Nanobody designs against ribosomal protein bS20

The target was the bacterial small ribosomal subunit protein bS20.

Target sequence: MPNIQSAKKRLRQSLVRRGRNRSAKSTIKTAIKRLQASVQAKEFDAARAQLTSLSKLLDQTASKGIIHSNKASRTKSRLSHFVKKAAAA

Starting nanobody, numbered sequentially like the target: DVQLVESGGGSVQAGGSLRLSCAASGRTFFIYIMAWFRQAPGKEREFVVAIEVDGGDTSYADSVKGRFTISVDNAKDTVYLQMNSLKPEDTAVYYCAADLFGDLDDDDYDYWGLGTQVTVSS

Predicted complex (target, then binder):
């Protein structure tokens, strides 16, 4: 059975993991906003470069178990279509 | 940015029904989660329900399960909350919230509406 010291260790590890997960998701949100800004400014070469970097970030975040791989794949697909559609207009 | 506008609030007798709407506008393409929260006078704001806009997965607070139903109309970027069998304790200001790239278990939402009052009389 876990003792008091084991319970304190698990609580500390849970708080650290929560902070890491929140920071990783915030980094992704910031990258999405930057991509949207580049698309709005019609800077499509920058937007495509940002899409490549963001796709790598999504895959890395999924490999760490912070987000599900299906969420990473769905987000990459939506971002790619968003950039492609905006560039065709 | 995203603007959220709630509507459909009002006064109703206990046992009655109301349907709330939340229309999202602006840069809505990457909203993954839409949710309803409520705040009664003198109490902390509390979670009511959330929905993943793509997959339809939902999470309800225990106090509203079976009485409230959330739905989304992606063509109109609008989420609805059907509230049935209303009780006086459901009286609160109801807030719409939206999360960029979030999950159902997240408690930090990026965008918030101004709220709509729901009053349930006994």
């Amino acid at each position: 059975m876990p003792n008091i010291q084991s319970a304190k260790k698990r609580l500390r590890q849970s708080l650290v993991r929560r902070g890491r997960n929140r920071s990783a998701k915030s980094t992704i949100k910031t990258a999405i906003k930057r991509l949207q800004a580049s698309v709005q400014a019609k800077e499509f070469d920058a937007a495509r470069a940002q899409l490549t970097s963001l796709s790598k970030l999504l895959d890395q975040t999924a490999s760490k178990g912070i987000i599900h791989s299906n969420k990473a794949s769905r987000t990459k697909s939506r971002l790619s279509h968003f950039v492609k559609k905006a560039a065709a207009a | 940015d995203v603007q959220l506008v709630e509507s459909g609030g009002g006064s109703v007798q206990a046992g009655g029904s109301l349907r709330l709407s939340c229309a999202a506008s602006g840069r809505t393409f990457f909203i993954y989660i839409m949710a309803w929260f409520r705040q009664a006078p003198g109490k902390e704001r509390e979670f009511v329900v959330a929905i993943e806009v793509d997959g339809g997965d939902t999470s309800y607070a225990d106090s509203v399960k079976g009485r409230f139903t959330i739905s989304v109309d992606n063509a109109k970027d609008t989420v609805y909350l059907q509230m049935n069998s209303l009780k006086p304790e459901d009286t609160a200001v109801y807030y719409c919230a939206a999360d960029l790239f979030g999950d159902l278990d997240d408690d930090d939402y990026d965008y918030w509406g101004l709220g709509t009052q729901v009053t349930v009389s006994s």

All structures and binding outcomes described here were computational predictions, and none was measured.

1. Y32W, in the nanobody's CDR1, was predicted to boost binding. The tyrosine had lain against target K71, T75 and R78 and hydrogen-bonded to T75. Tryptophan gave up T75 but reached R74, and the backbone of binder I31 gained a hydrogen bond to R78. The broader ring may have made a better surface for these long, basic side chains. This design became the parent.

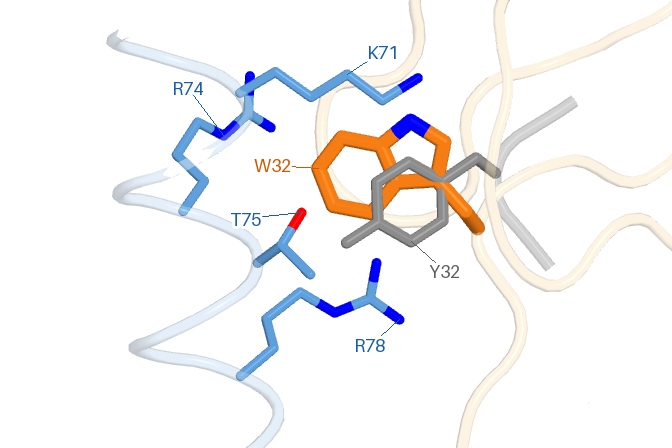
Y32W beside target K71, R74, T75 and R78, with the old side chain gray, the new one orange and the target's residues blue. Only one of the repeated predictions is pictured each time, with dashes for its possible hydrogen bonds; the text follows the consensus of the predictions, so the two can differ.

2. With F29M, also in CDR1, predicted binding was weaker. Methionine rested on target F82, as phenylalanine had. Binder F30 gained contact with target Q36 and F82, but the backbone bond from I31 to R78 disappeared. Replacing a rigid ring with a flexible chain may have shifted the loop. The parent was retained.

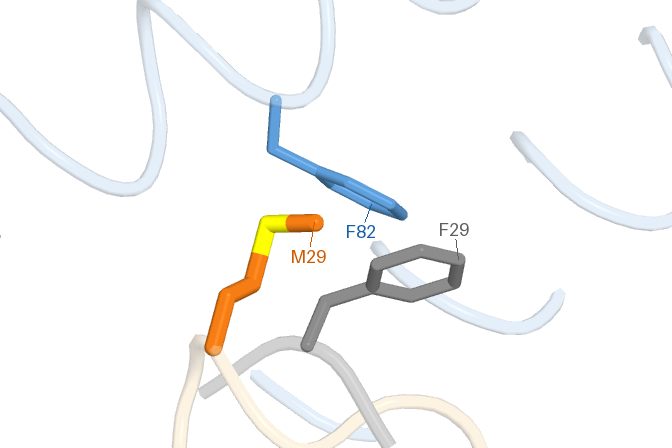
F29M near target F82, with the old binder superimposed on the new pose.

3. The CDR1 mutation R27Q scored below the parent and was dropped. Arginine had only grazed target Q40, and glutamine made similarly faint contact with Q36, Q40 and F82. Farther away, the backbone of binder D108 lost its hydrogen bond to target K29. The local contacts offered little explanation for the decline.

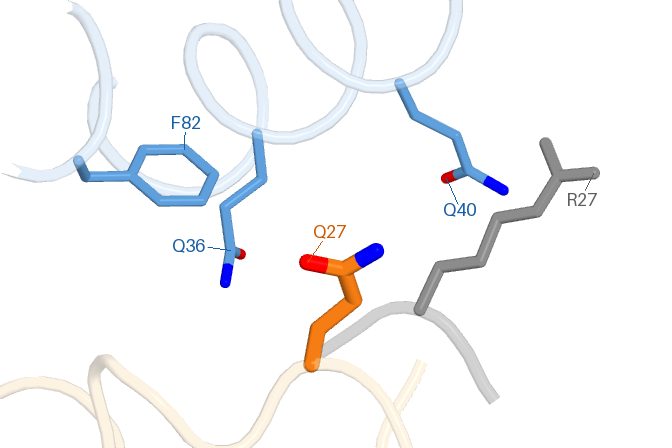
R27Q near target Q36, Q40 and F82.

4. Combining R27Q with the CDR3 mutations L100I and D107E was predicted to diminish binding. Binder Q27 merely brushed target Q36, while I100 kept leucine's contact with target K33 but lost I32. The longer E107 formed salt bridges to target R18 and R22, where aspartate had scarcely reached R22. These new charge pairs did not rescue the combination, which also lost backbone bonds to target R78 and K29 and was discarded.

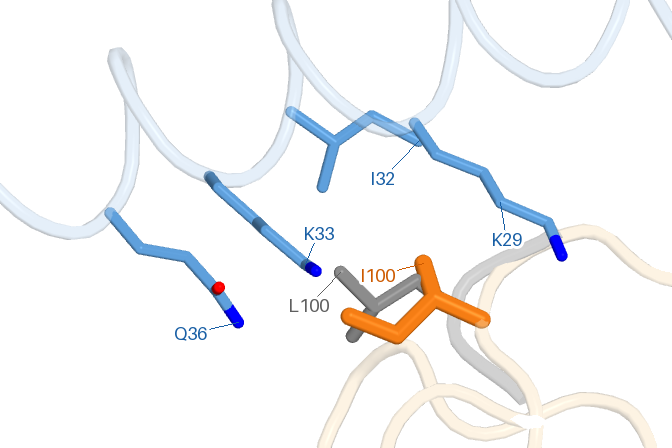
L100I with target K29, I32, K33 and Q36.

5. On its own, L100I was inferior to the parent by the score. Isoleucine preserved contact with target I32 and K33 and added K29, but binder F30, I31 and D54 lost packing or hydrogen bonding to target R78. Branching next to the backbone may have altered how the loops sat against the helices. Leucine was kept.

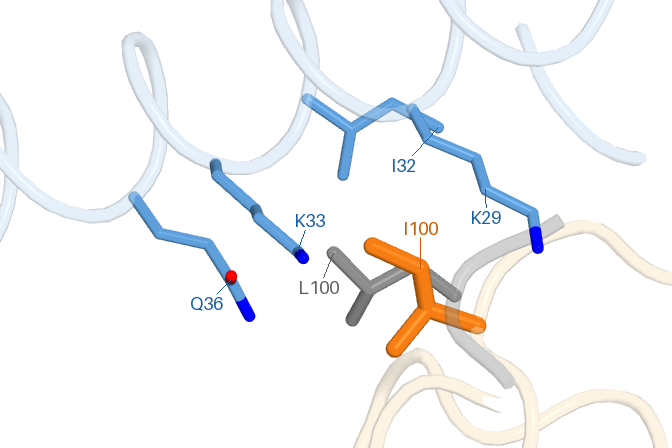
L100I among target K29, I32, K33 and Q36.

6. Three adjacent CDR1 mutations, F30T, I31R and W32E, were together predicted to be beneficial. Binder E32 replaced ring packing on target K71 and R74 with salt bridges to K71 and R78 and a hydrogen bond to T75. Binder T30 surrendered the hydrophobic contacts with target I32 and L79 but hydrogen-bonded to R78, which R31 hardly touched. An acid between two basic residues was a plausible source of the gain, although this design could not separate the mutations. All three passed into the new parent.

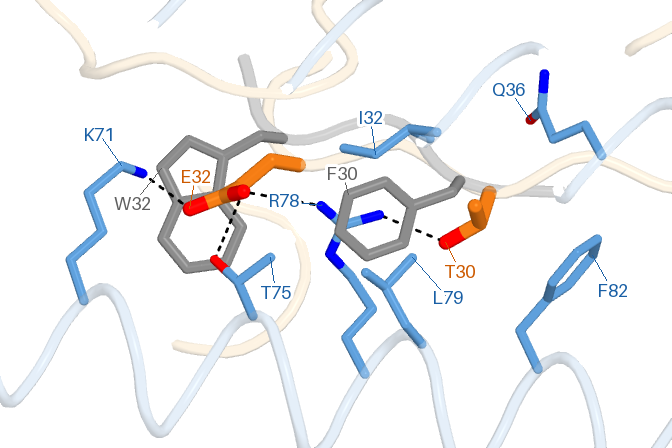
F30T and W32E with target I32, Q36, K71, T75, R78, L79 and F82.

7. Predicted binding was much weaker with E32Y, which restored the starting residue. Tyrosine lay against target K71 and R78 and hydrogen-bonded to R74, but the salt bridges and the bond to T75 were gone. This single mutation supported the inference that the basic patch was better served by a carboxylate than by a neutral phenol. Glutamate stayed.

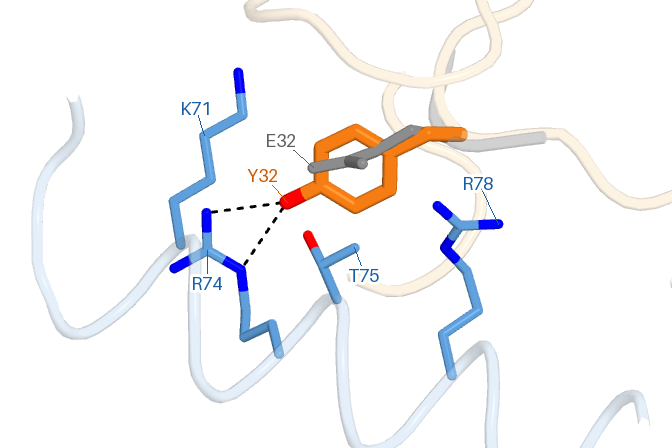
E32Y beside target K71, R74, T75 and R78.

8. The pair F29M and T30F scored above the parent. Methionine, like phenylalanine before it, made only glancing contact with target Q36 and F82. The restored binder F30 settled against target I32, R78, L79 and F82 and kept the backbone bond to Q36, while D54 in CDR2 gained a salt bridge to R78. Filling this largely hydrophobic site seemed the likelier benefit, since F29M had been unfavorable in design 2, but neither mutation was tested alone in this background. Both were carried forward.

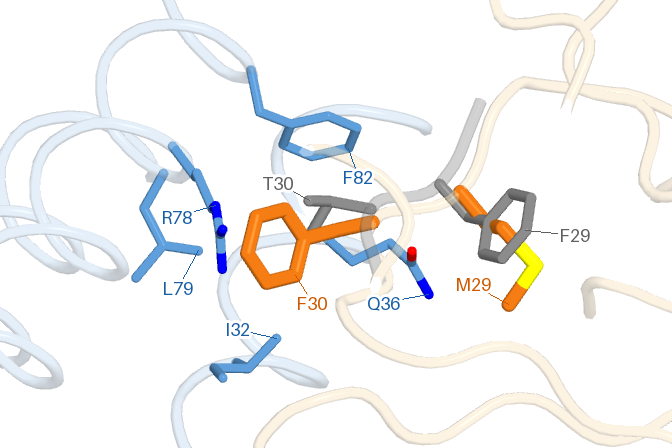
T30F and F29M with target I32, Q36, R78, L79 and F82.

9. In the new parent, R27Q was predicted to diminish binding sharply. Whereas arginine had just skimmed target Q40, glutamine hydrogen-bonded to Q36 and lay on F82. Meanwhile, the backbone bonds from binder T28 to Q40 and from F30 to Q36 were lost. The glutamine may have made its contacts at the expense of the loop's main-chain anchors. It was not kept.

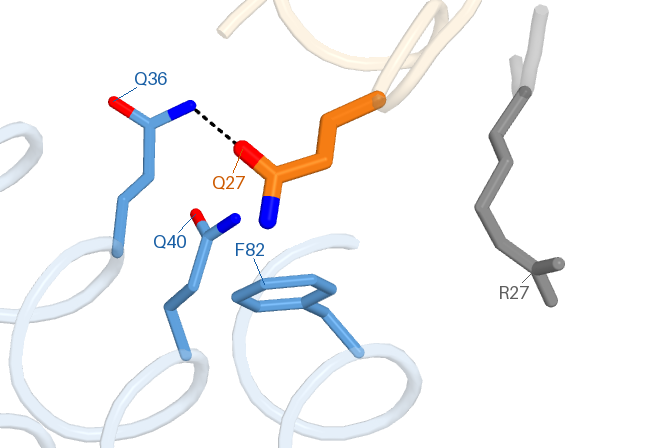
R27Q near target Q36, Q40 and F82, with the old binder superimposed on the new pose.

10. D107E alone was predicted to be neutral. Aspartate had been at the limit of contact with target R22, and glutamate found no consistent partner, so the salt bridges of design 4 did not recur. Binder D108 lost its salt bridge to target K29 without evident cost. Position 107 appeared peripheral, and the parent was unchanged.

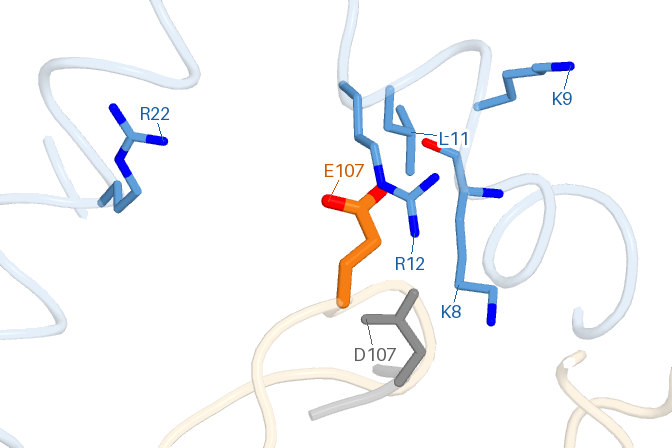
D107E with target K8, K9, L11, R12 and R22.

11. E32Y, now tested alongside binder M29 and F30, was predicted to be deleterious. The ring contacted target K71 and R78 but replaced neither the salt bridges nor the hydrogen bond to T75. New salt bridges from binder D103 to target K25 and from D110 to K33 did not make up the difference. The preference for glutamate thus held in a second background, and it remained.

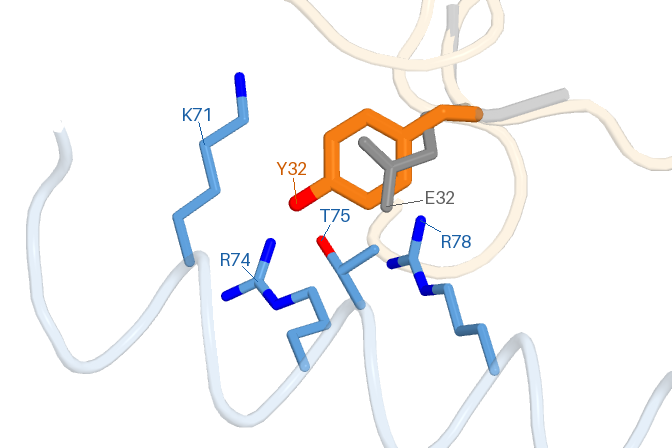
E32Y with target K71, R74, T75 and R78.

12. A design carrying E32Y, L100I and D107E scored far below the parent. Binder Y32 exchanged the glutamate's interactions for packing on target K71 and a hydrogen bond to R74. I100 added contact with target K29, and E107 had no stable partner. The backbone bonds from binder T28 and D108 and the salt bridge from D106 to target K25 also vanished, suggesting a disturbance of both loops. None of the mutations was retained.

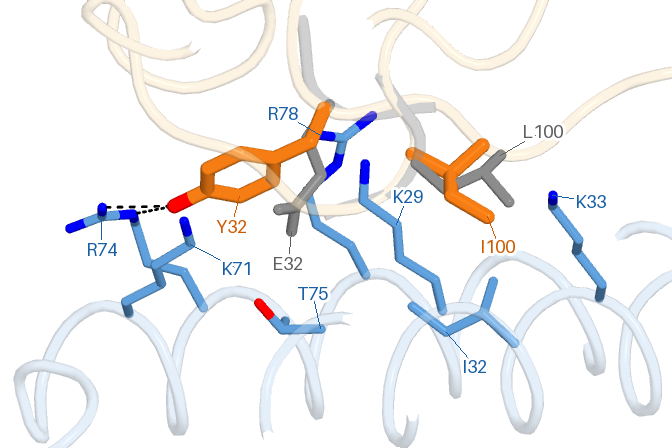
E32Y and L100I with target K29, I32, K33, K71, R74, T75 and R78.

13. With E32Y and L100I as a pair, predicted binding was again much weaker, so D107E was not needed for a large decline. Tyrosine touched only target K71, isoleucine lay on K29, I32 and K33, and binder T28 lost its bond to Q40. The drop exceeded that for E32Y alone, implying that isoleucine added a cost despite its wider contact. The parent stood.

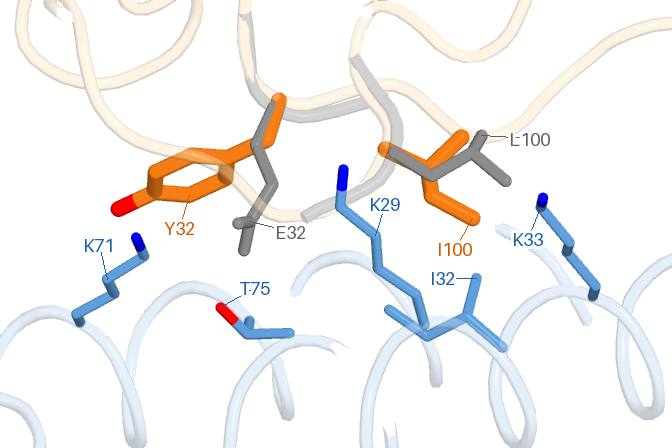
E32Y and L100I with target K29, I32, K33, K71 and T75, the old binder superimposed on the new pose.

14. R27L in CDR1, with D106F and Y111V in CDR3, was greatly inferior by the score and was set aside. No reliable pose emerged, so the new contacts could not be read. In the parent, binder R27 had been marginal, but D106 had formed a salt bridge to target K25 and Y111 a hydrogen bond to Q36. The hydrophobic replacements could supply neither interaction, though no single mutation could be blamed.

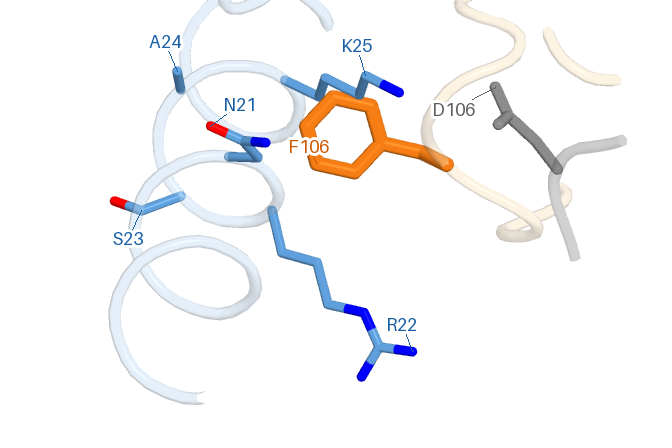
D106F near target N21, R22, S23, A24 and K25, with the variant superimposed on the parent's pose.

15. Together, R27E, M29F and D106E were predicted to be strongly deleterious. Binder E27 moved from the vicinity of target Q40 onto F82, F29 packed more fully than methionine against R78 and F82, and E106 preserved the salt bridge to K25. However, binder T28 lost its bond to Q40, E32 its packing on T75 and D103 its salt bridge to K71. These indirect losses may have outweighed the added packing, and the design was discarded.

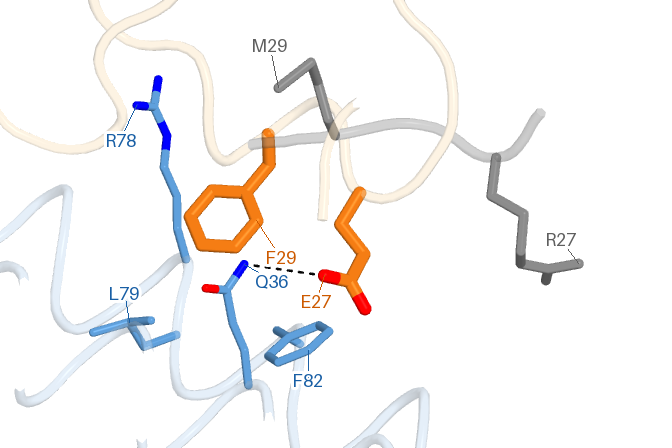
M29F and R27E with target Q36, R78, L79 and F82.

16. R27T left predicted binding essentially unchanged. Threonine, like arginine, only brushed target Q40, and the CDR1 backbone bonds survived, although binder Y111 lost its hydrogen bond to Q36. The positive charge therefore seemed dispensable, and the glutamine results more likely reflected its own effect on the loop. The parent was kept.

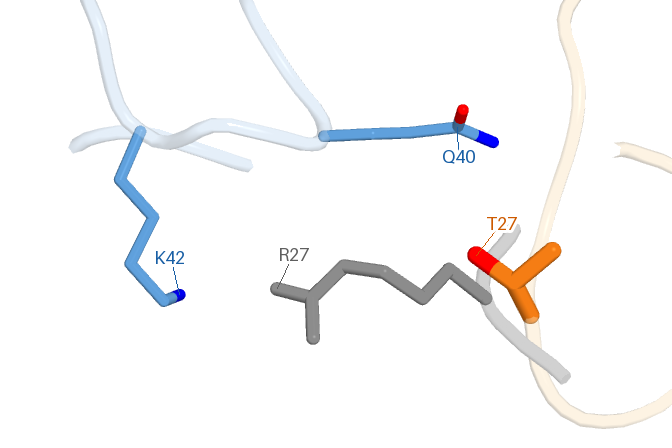
R27T near target Q40 and K42.

Design 8 was the best overall and scored far above the starting nanobody, with a confidently predicted interface. It differed from the start by F29M, I31R and Y32E.

Final sequence: DVQLVESGGGSVQAGGSLRLSCAASGRTMFREIMAWFRQAPGKEREFVVAIEVDGGDTSYADSVKGRFTISVDNAKDTVYLQMNSLKPEDTAVYYCAADLFGDLDDDDYDYWGLGTQVTVSS

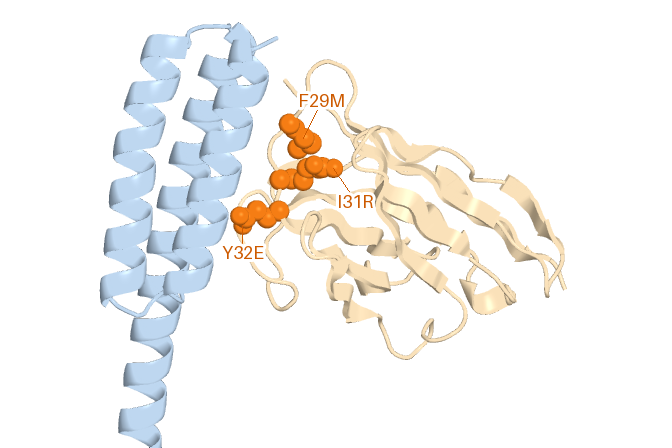
The final complex, with the target pale blue, the binder pale orange and the side chains that differ from the start shown as orange spheres.

Against this helical target, the predictions favored hydrophobic anchors surrounded by acids. Binder F30 covered target I32, L79 and F82, while F101, which was never varied, lay among I28, I32, L58 and I67. Beside it, leucine at position 100 was preferred to isoleucine for packing on target I32 and K33. The clearest preference was for glutamate over tyrosine at binder position 32, where it bridged target K71 and R78 and hydrogen-bonded to T75. Binder aspartates met the surrounding positive charges: D54 paired with R78, D103 with K71, D106 with K25, and D99, D108 and D110 with K29. Most of these were not tested individually.

The predictions also favored keeping the backbone bonds from binder T28 and F30 to target Q40 and Q36. Positions 27 and 107 tolerated threonine and glutamate, respectively, without gain, and the individual value of M29 and R31 remained unresolved. The modelled results argued against tyrosine in place of E32, isoleucine at 100, glutamine at 27 and, less certainly, hydrophobic replacement of the polar CDR3 contacts. Added contacts were a poor guide when they came at the cost of established ones.